Binder mutations against a Clp R domain-containing protein

The target is a Clp R domain-containing protein from Actinomycetes.

Target sequence: MFGLDKSPFAVAVKAAMDEARQRGDRRMGTEHLLLGLLRDPSGPPARALGVDARTARAALASLDRAALRAIGLDPGDTPPGGTRKHPPIPGTALTSGARAVINQAVKATDRKSRDRTGPAALLRALLDQRHPDPAAALIDHLGLDRATVRTRLES

Starting binder sequence: SEYDPEVLSDFEYQLFLVYSASSLPIEEQVEEAVRQMKADGLTKKEMLFVAKAAKANAKDFMTDPKYRKEFKEFLSELIKKVKKMN

Predicted starting complex, target first:
């Protein structure tokens, strides 16, 4: 997506799109932004969240299975979501919620500091999301306390 | 809502991402935008349409006049670059 751009903001967005691609999802959503932030375990968002990417991916897979059961489809031992060919993602691939989170993060930073503070601003925007937002569901399913995460992010 | 998430099309929003998520100079952002649109299969005419539409929609998308001006400058440079393509 952003070539050799090493800005932490650009890296996080690229990582989120990679998470969506790996899941075979048509659009990158707020749940993928959360996973993308966790790909940098030393970054302020991952430290504030206190969970690793593997755990968050498993939690998201559990939410997928719960959603299928709620509509009367019980896959039992579900095969992996499958690696299917997906359309090219860049330029067509964000949900309305993902756009809102990115927009909020861009508004909350300035251009000079965005590479340093952008990932934290993305996490703050994700923590503001409420049901039925997918990242909000993922945060709740992981058992995370939003106030505690915000406090860690501010220290 | 200062940044209305529904105003821009998918391709227009991608141009906003190139601008907003990147720390690179404007010239490199323009080159990245062209590279992405080519990879998505857009023709020169389609690239011009998307860039011009994003510029026209920036007022309704963004209320912060400083960032709106910067995004429009990026789009103006992108339009110039695309017009010079073969």
């Amino acid at each position: 997506m952003f070539g050799l751009d090493k800005s932490p903001f650009a890296v996080a967005v690229k990582a989120a799109m990679d998470e969506a691609r790996q899941r075979g999802d048509r659009r990158m959503g707020t749940e993928h932004l959360l996973l993308g932030l966790l790909r940098d375990p030393s970054g302020p968002p991952a430290r504030a969240l206190g969970v690793d990417a593997r755990t968050a991916r498993a939690a998201l897979a559990s939410l997928d299975r719960a959603a299928l059961r709620a509509i009367g489809l019980d896959p039992g031992d579900t095969p992996p979501g499958g690696t299917r060919k997906h359309p090219p993602i860049p330029g067509t691939a964000l949900t309305s919620g993902a756009r809102a989170v990115i927009n909020q993060a861009v508004k909350a930073t300035d251009r000079k500091s965005r590479d340093r503070t952008g990932p934290a601003a993305l996490l703050r925007a994700l923590l503001d999301q409420r049901h039925p937002d997918p990242a909000a569901a993922l945060i709740d399913h992981l058992g995370l306390d939003r106030a505690t995460v915000r406090t860690r992010l501010e220290s | 809502s200062e940044y209305d998430p529904e105003v821009l099309s998918d391709f227009e929003y991608q141009l906003f991402l190139v601008y907003s998520a990147s720390s690179l100079p404007i010239e490199e952002q323009v080159e990245e935008a062209v590279r992405q649109m080519k990879a998505d299969g857009l023709t020169k005419k389609e690239m011009l349409f998307v860039a011009k539409a994003a510029k026209a929609n920036a007022k309704d998308f963004m209320t912060d006049p400083k960032y709106r001006k910067e995004f429009k400058e990026f789009l103006s440079e992108l339009i110039k670059k695309v017009k010079k393509m073969n």

All structures and binding changes here are computed by a model rather than measured.

Binder E6 hydrogen-bonds to target S96, and binder L8 makes a backbone hydrogen bond with target R99. Does E6T+L8W improve, impair or maintain binding? It is predicted to impair it severely. The model cannot place the variant reliably, so neither mutation can be singled out, and the starting design stays.

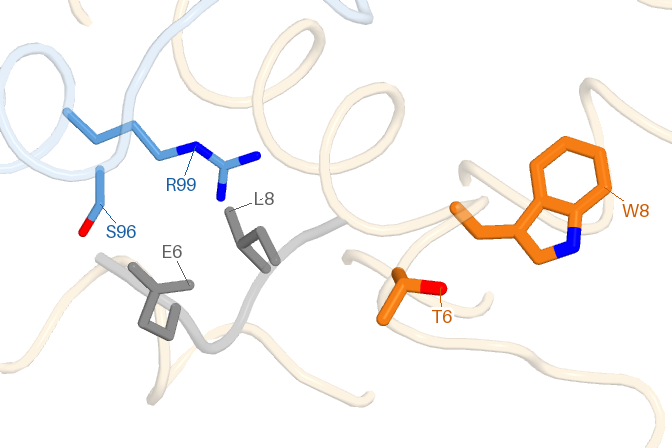
E6T+L8W is laid onto the earlier design's pose, with old side chains gray, new ones orange and target S96 and R99 blue. The close-ups each come from a single predicted structure, whose polar contacts are dashed; some don't hold up in repeat predictions, and the text doesn't count them.

Is L8F alone, at that same backbone link to target R99, a help, a hindrance or neither? A large predicted hindrance, and it is dropped. Again no dependable pose emerges. Position 8 may tolerate aromatic rings poorly, though its backbone contact does not explain why.

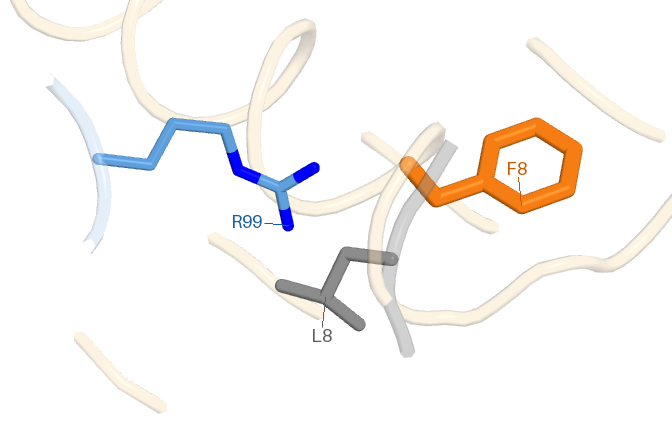
L8F is shown beside target R99.

Binder A21, on the first helix, rests against target F9 and A10. Would A21L disrupt binding? No, it enhances predicted binding and is kept. Leucine retains both contacts, reaches target V13 and adds a backbone hydrogen bond with target S7, although binder Q29 loses its bond to target R111. The larger side chain probably fills this hydrophobic patch more fully.

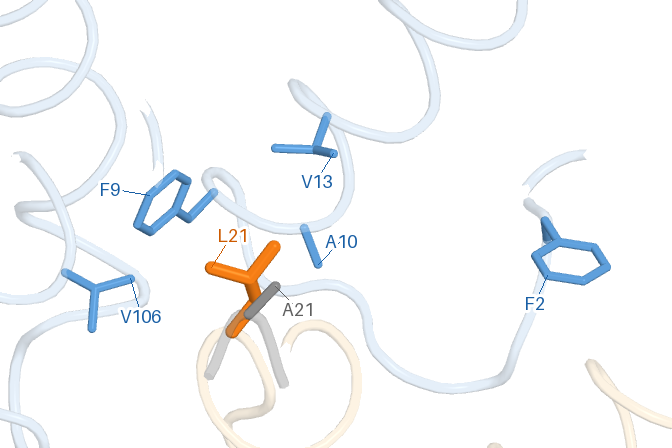
A21L is shown among target F2, F9, A10, V13 and V106.

Binder L17 lies against target L94 and I102, while binder E70, on the fourth helix, grazes target R111. Which way does affinity move with L17I+E70Q? Sharply downward in the prediction, so neither is kept. There is no trustworthy pose to inspect. Isoleucine branches close to the backbone and may fit this helical site poorly, but losing a negative charge near the arginine could also matter.

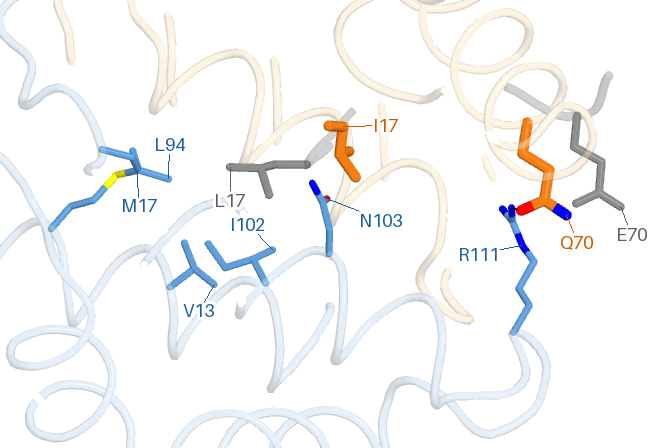
L17I+E70Q is shown with target residues including L94, I102 and R111.

Binder Y13 touches target L94 and R99 and hydrogen-bonds to target N103 and the R99 backbone. Binder F61, on the third helix, only brushes N103. Will Y13D+F61L let the binder engage more strongly? Yes, the model expects so, and both join A21L in the best design so far.

The binder shifts. Its D13 forms a salt bridge with target R99 and bonds to the target L94 backbone, while its L61 makes a backbone hydrogen bond with target N103. Binder E6, D10 and F11 gain contacts with target R26, T92 and G91 respectively, and binder Y3 leaves target N103 and K107. Better charge pairing may favor this pose, but the two mutations' effects are not separated.

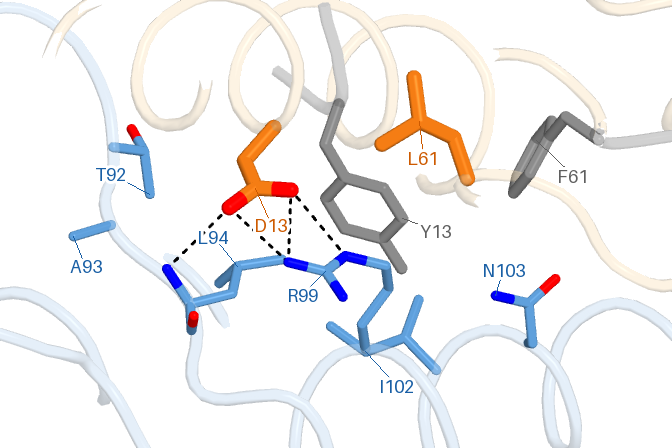
Y13D+F61L is shown with target residues including L94, R99 and N103.

Binder F11 covers target P90 and G91, and binder S20 lightly touches target F9, I102, V106 and R114. Should F11A+S20R improve, impair or maintain binding? It greatly impairs modelled binding and is set aside. Binder A11 has no lasting contact, R20 bonds to target N103 and touches target V106, and the pose shifts, costing the backbone bonds with target T92 and S7. The missing ring, the long positive side chain or both could be responsible.

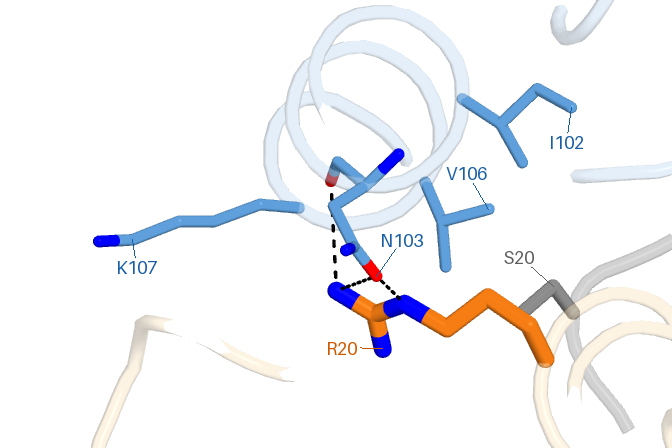
S20R is shown with target I102, N103, V106 and K107.

Binder M62, in a loop, skims target N103 and V106, and binder E70 now forms a salt bridge with target R111. What is your verdict on M62Y+E70R: help, hindrance or neither? A major hindrance, by prediction, so the pair is discarded. Binder Y62 meets target N103, but neighboring binder T63 loses its hold there, and R70 finds no stable partner. Displacing T63 and facing one arginine with another are both plausible costs.

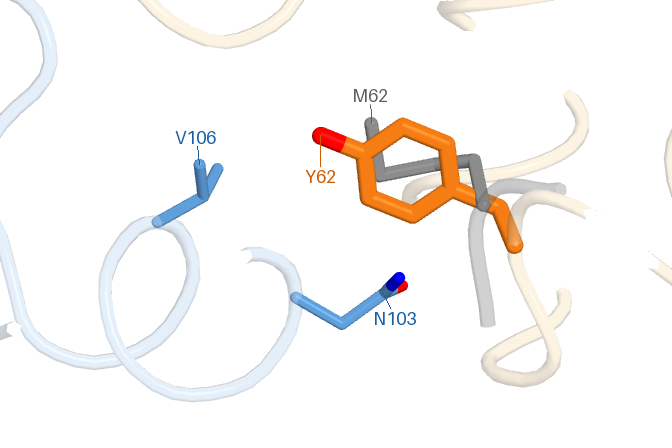
M62Y is shown beside target N103 and V106.

Binder D10 touches target T92 and A93 and bonds to T92 backbone to backbone. Would D10M disrupt binding? No, predicted binding looks undisturbed, and without a gain D10 stays. Methionine spreads along the target loop from I89 to A93, while binder F11 and L17 lose contacts with that loop. These changes may cancel out.

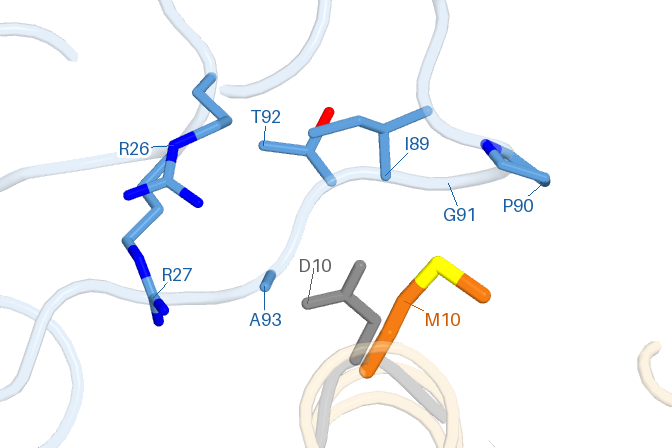
D10M is shown with target R26, R27 and I89 through A93.

Binder S23, in the loop after the first helix, hydrogen-bonds to the backbones of target R111, K112, R114 and D115, and to the D115 side chain. Where does S23R take affinity? Far downward in the model, so serine stays. Arginine gains a salt bridge with D115, but of those backbone bonds it keeps only the one to K112, and binder E70 loses its salt bridge. A small polar residue seems to fit this target loop better.

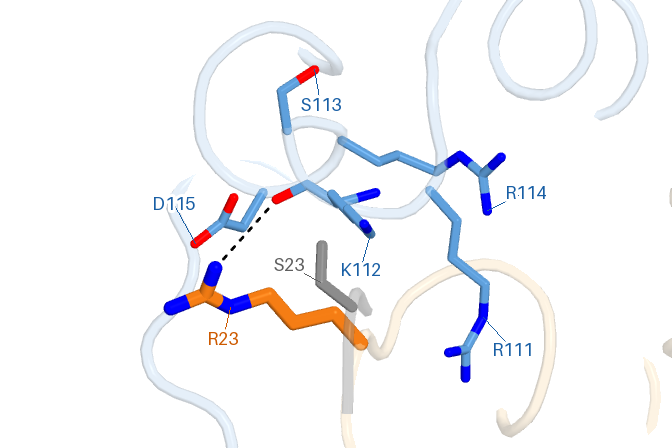
S23R is shown with target R111 through D115.

Binder Q29, on the second helix, hydrogen-bonds to target R111 in the best design so far. Will Q29D make the binder engage more strongly? No, it is predicted to engage much less strongly, and Q29 remains. No reliable complex results. Aspartate near arginine looks attractive, but the shorter side chain may not reach.

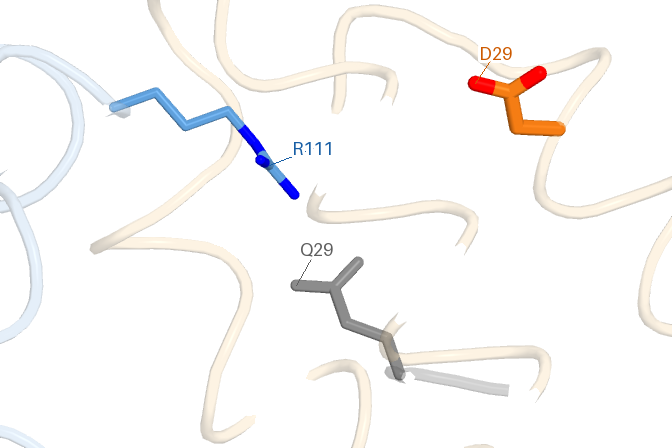
Q29D is laid onto the earlier design's pose beside target R111.

Binder L21 sits against target F9, A10 and V13, with a backbone bond to target S7. Do you estimate that L21P improves, impairs or maintains binding? It impairs computed binding heavily, and leucine is retained. The model settles on no convincing pose. Proline lacks a backbone NH and probably distorts the helix while giving up leucine's reach.

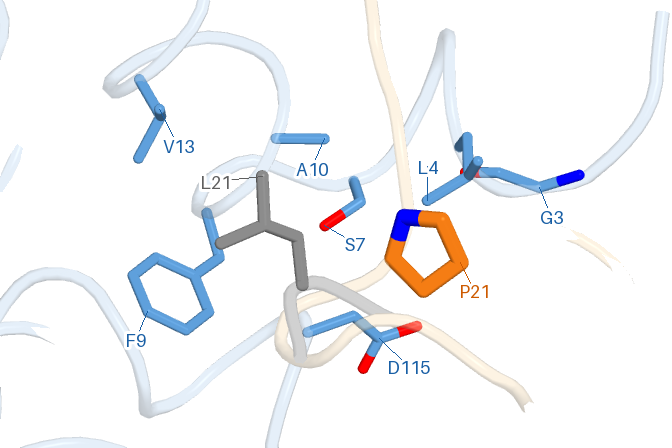
L21P is laid onto the earlier design's pose near target S7, F9, A10 and V13.

Binder D13 engages target L94 and R99, while binder Y67, on the fourth helix, touches target V106 and K107 and bonds to the target T109 backbone. Is D13H+Y67W a help, a hindrance or neither? Neither, really, according to the prediction, so it is not adopted. Histidine still touches L94 and hydrogen-bonds to R99, and tryptophan meets target V106 and R111. Both may be adequate substitutes, or their effects may offset each other.

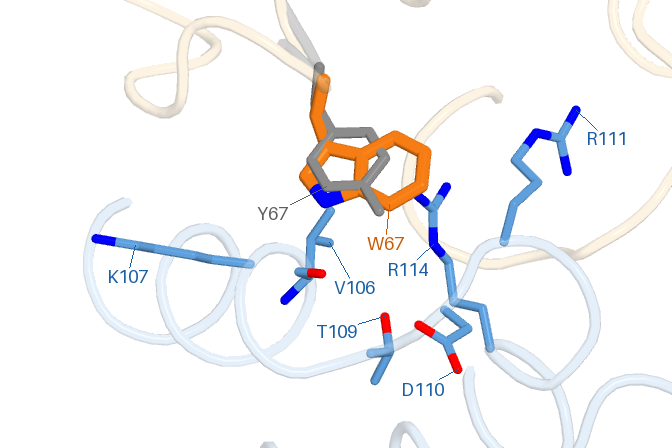
Y67W is shown with target residues including V106, K107, T109 and R111.

Would L21F, replacing the leucine against target F9, A10 and V13, disrupt binding? No, modelled binding is about the same, and leucine stays. Phenylalanine covers the same residues without the backbone bond to target S7, and contacts rearrange at the helix's other end. The patch appears to accept either large hydrophobic side chain.

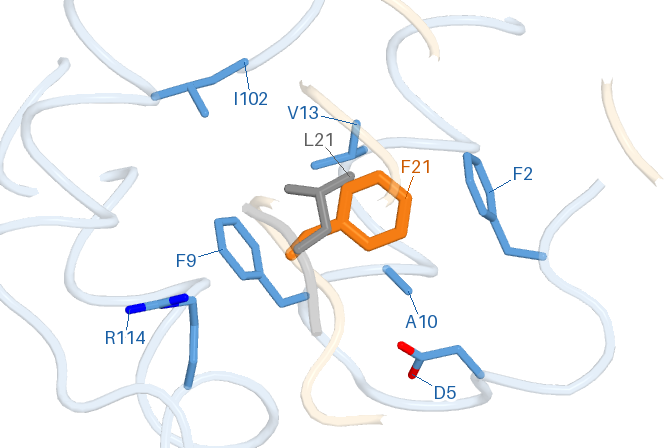
L21F is shown with target residues including F9, A10 and V13.

Binder E2, in the N-terminal loop, has no consistent target contact, while binder D10 lies against target T92 and A93. In which direction does affinity move with E2V+D10S? Upward, the model predicts, and both are carried forward. Binder V2 also lacks a steady partner. Binder S10 keeps the backbone pairing with T92 and adds a bond to the target P90 backbone, while binder E6, V7 and Q14 gain contacts with target I89, P90 and T92 respectively. A closer fit along this loop may explain the gain, though neither mutation is tested alone.

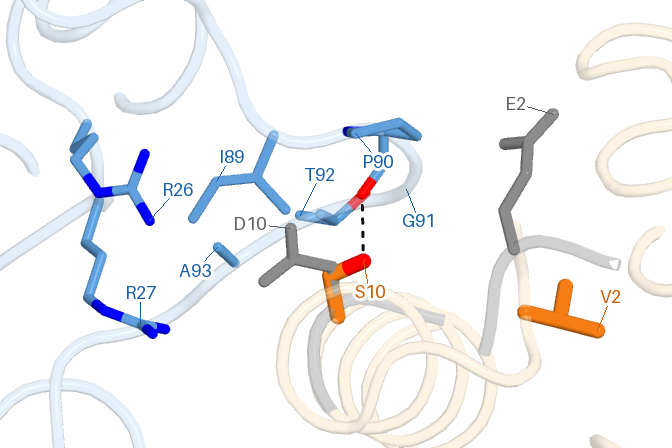
E2V+D10S is shown with target R26, R27 and I89 through A93.

Binder E6 forms salt bridges with target R26 and R27 and touches target I89, and binder S20 just reaches target F9, I102, V106 and R114. Will E6D+S20W give stronger engagement? No, predicted engagement is weaker, and the pair is left out. Aspartate keeps the salt bridges but loses I89. Tryptophan presses against target V106, R111 and R114, while binder Q14 and F16 lose contacts with target T92 and L94. Shorter reach at position 6 or crowding at position 20 could be the cause.

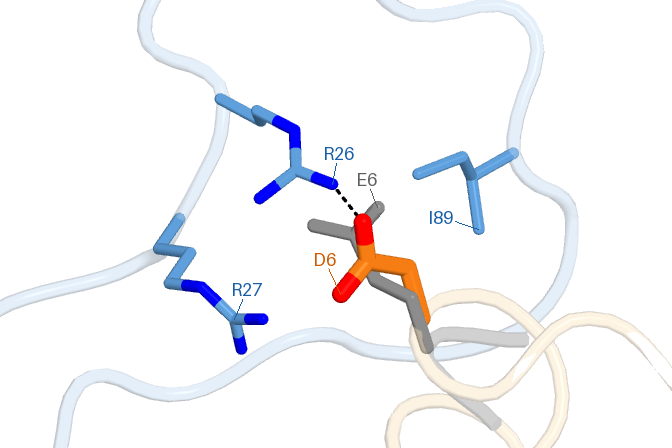
E6D is shown with target R26, R27 and I89.

Binder E32, on the second helix, touches target M1 and bonds to its backbone. Does E32V improve, impair or maintain binding? It is expected to maintain it, so E32 stays. Valine rests against target F2 and L4 instead, apparently an even trade of polar for hydrophobic contact.

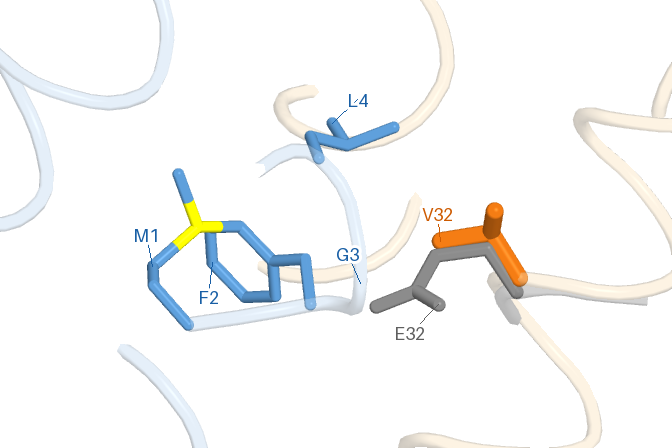
E32V is shown with target M1 through L4.

Binder F11 lies over target P90 and G91. Would you call F11W a help, a hindrance or neither? Neither, in the prediction, and F11 remains. Tryptophan keeps only the G91 contact, while binder S10 and Q14 gain bonds to the target T92 backbone. The larger ring seems to offer no net advantage.

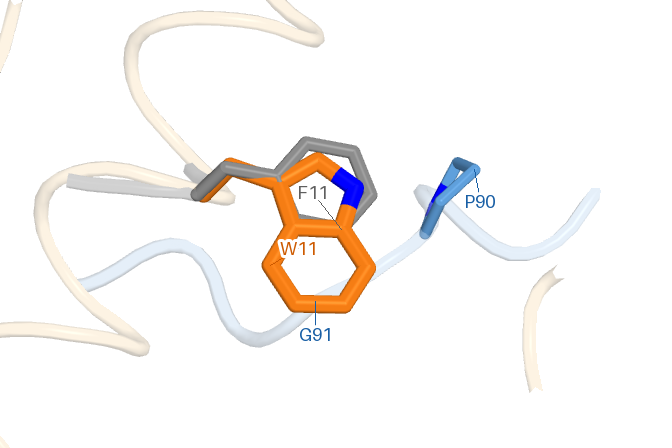
F11W is shown beside target P90 and G91.

The best design overall carries E2V+D10S+Y13D+A21L+F61L and is predicted to bind far better than the start.

Final binder sequence: SVYDPEVLSSFEDQLFLVYSLSSLPIEEQVEEAVRQMKADGLTKKEMLFVAKAAKANAKDLMTDPKYRKEFKEFLSELIKKVKKMN

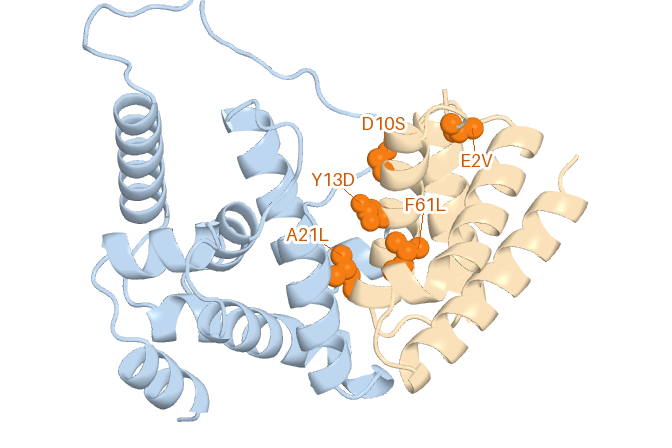
The final complex shows the target in pale blue and the binder in pale orange, with side chains that differ from the start as orange spheres.

The predictions favor a binder whose first helix carries most of the interface. The clearest preference is for leucine or phenylalanine at binder position 21, against target F9, A10 and V13, with binder F16 and L17 adding hydrophobic contact around target L94. The favored design also places glutamate at 6 near target R26 and R27, serine at 10 and an aromatic ring at 11 along the target's P90 to A93 loop, and a polar partner for target R99 at 13, although much of that evidence comes from paired mutations. Beyond this helix, binder S23 and Q29 supply neutral hydrogen bonds around target R111, while binder L61, T63 and Y67 engage the target helix from N103 to K107. Position 32 accepts glutamate or valine.

The predictions argue against aromatic rings at binder position 8, proline at 21, arginine at 23 and aspartate at 29. Bulky residues at 20 and loss of the negative charge at 70 are also suspect, though seen only alongside other mutations. Across this arginine-rich surface, charge pairing appears to help only when the surrounding fit and backbone hydrogen bonds survive.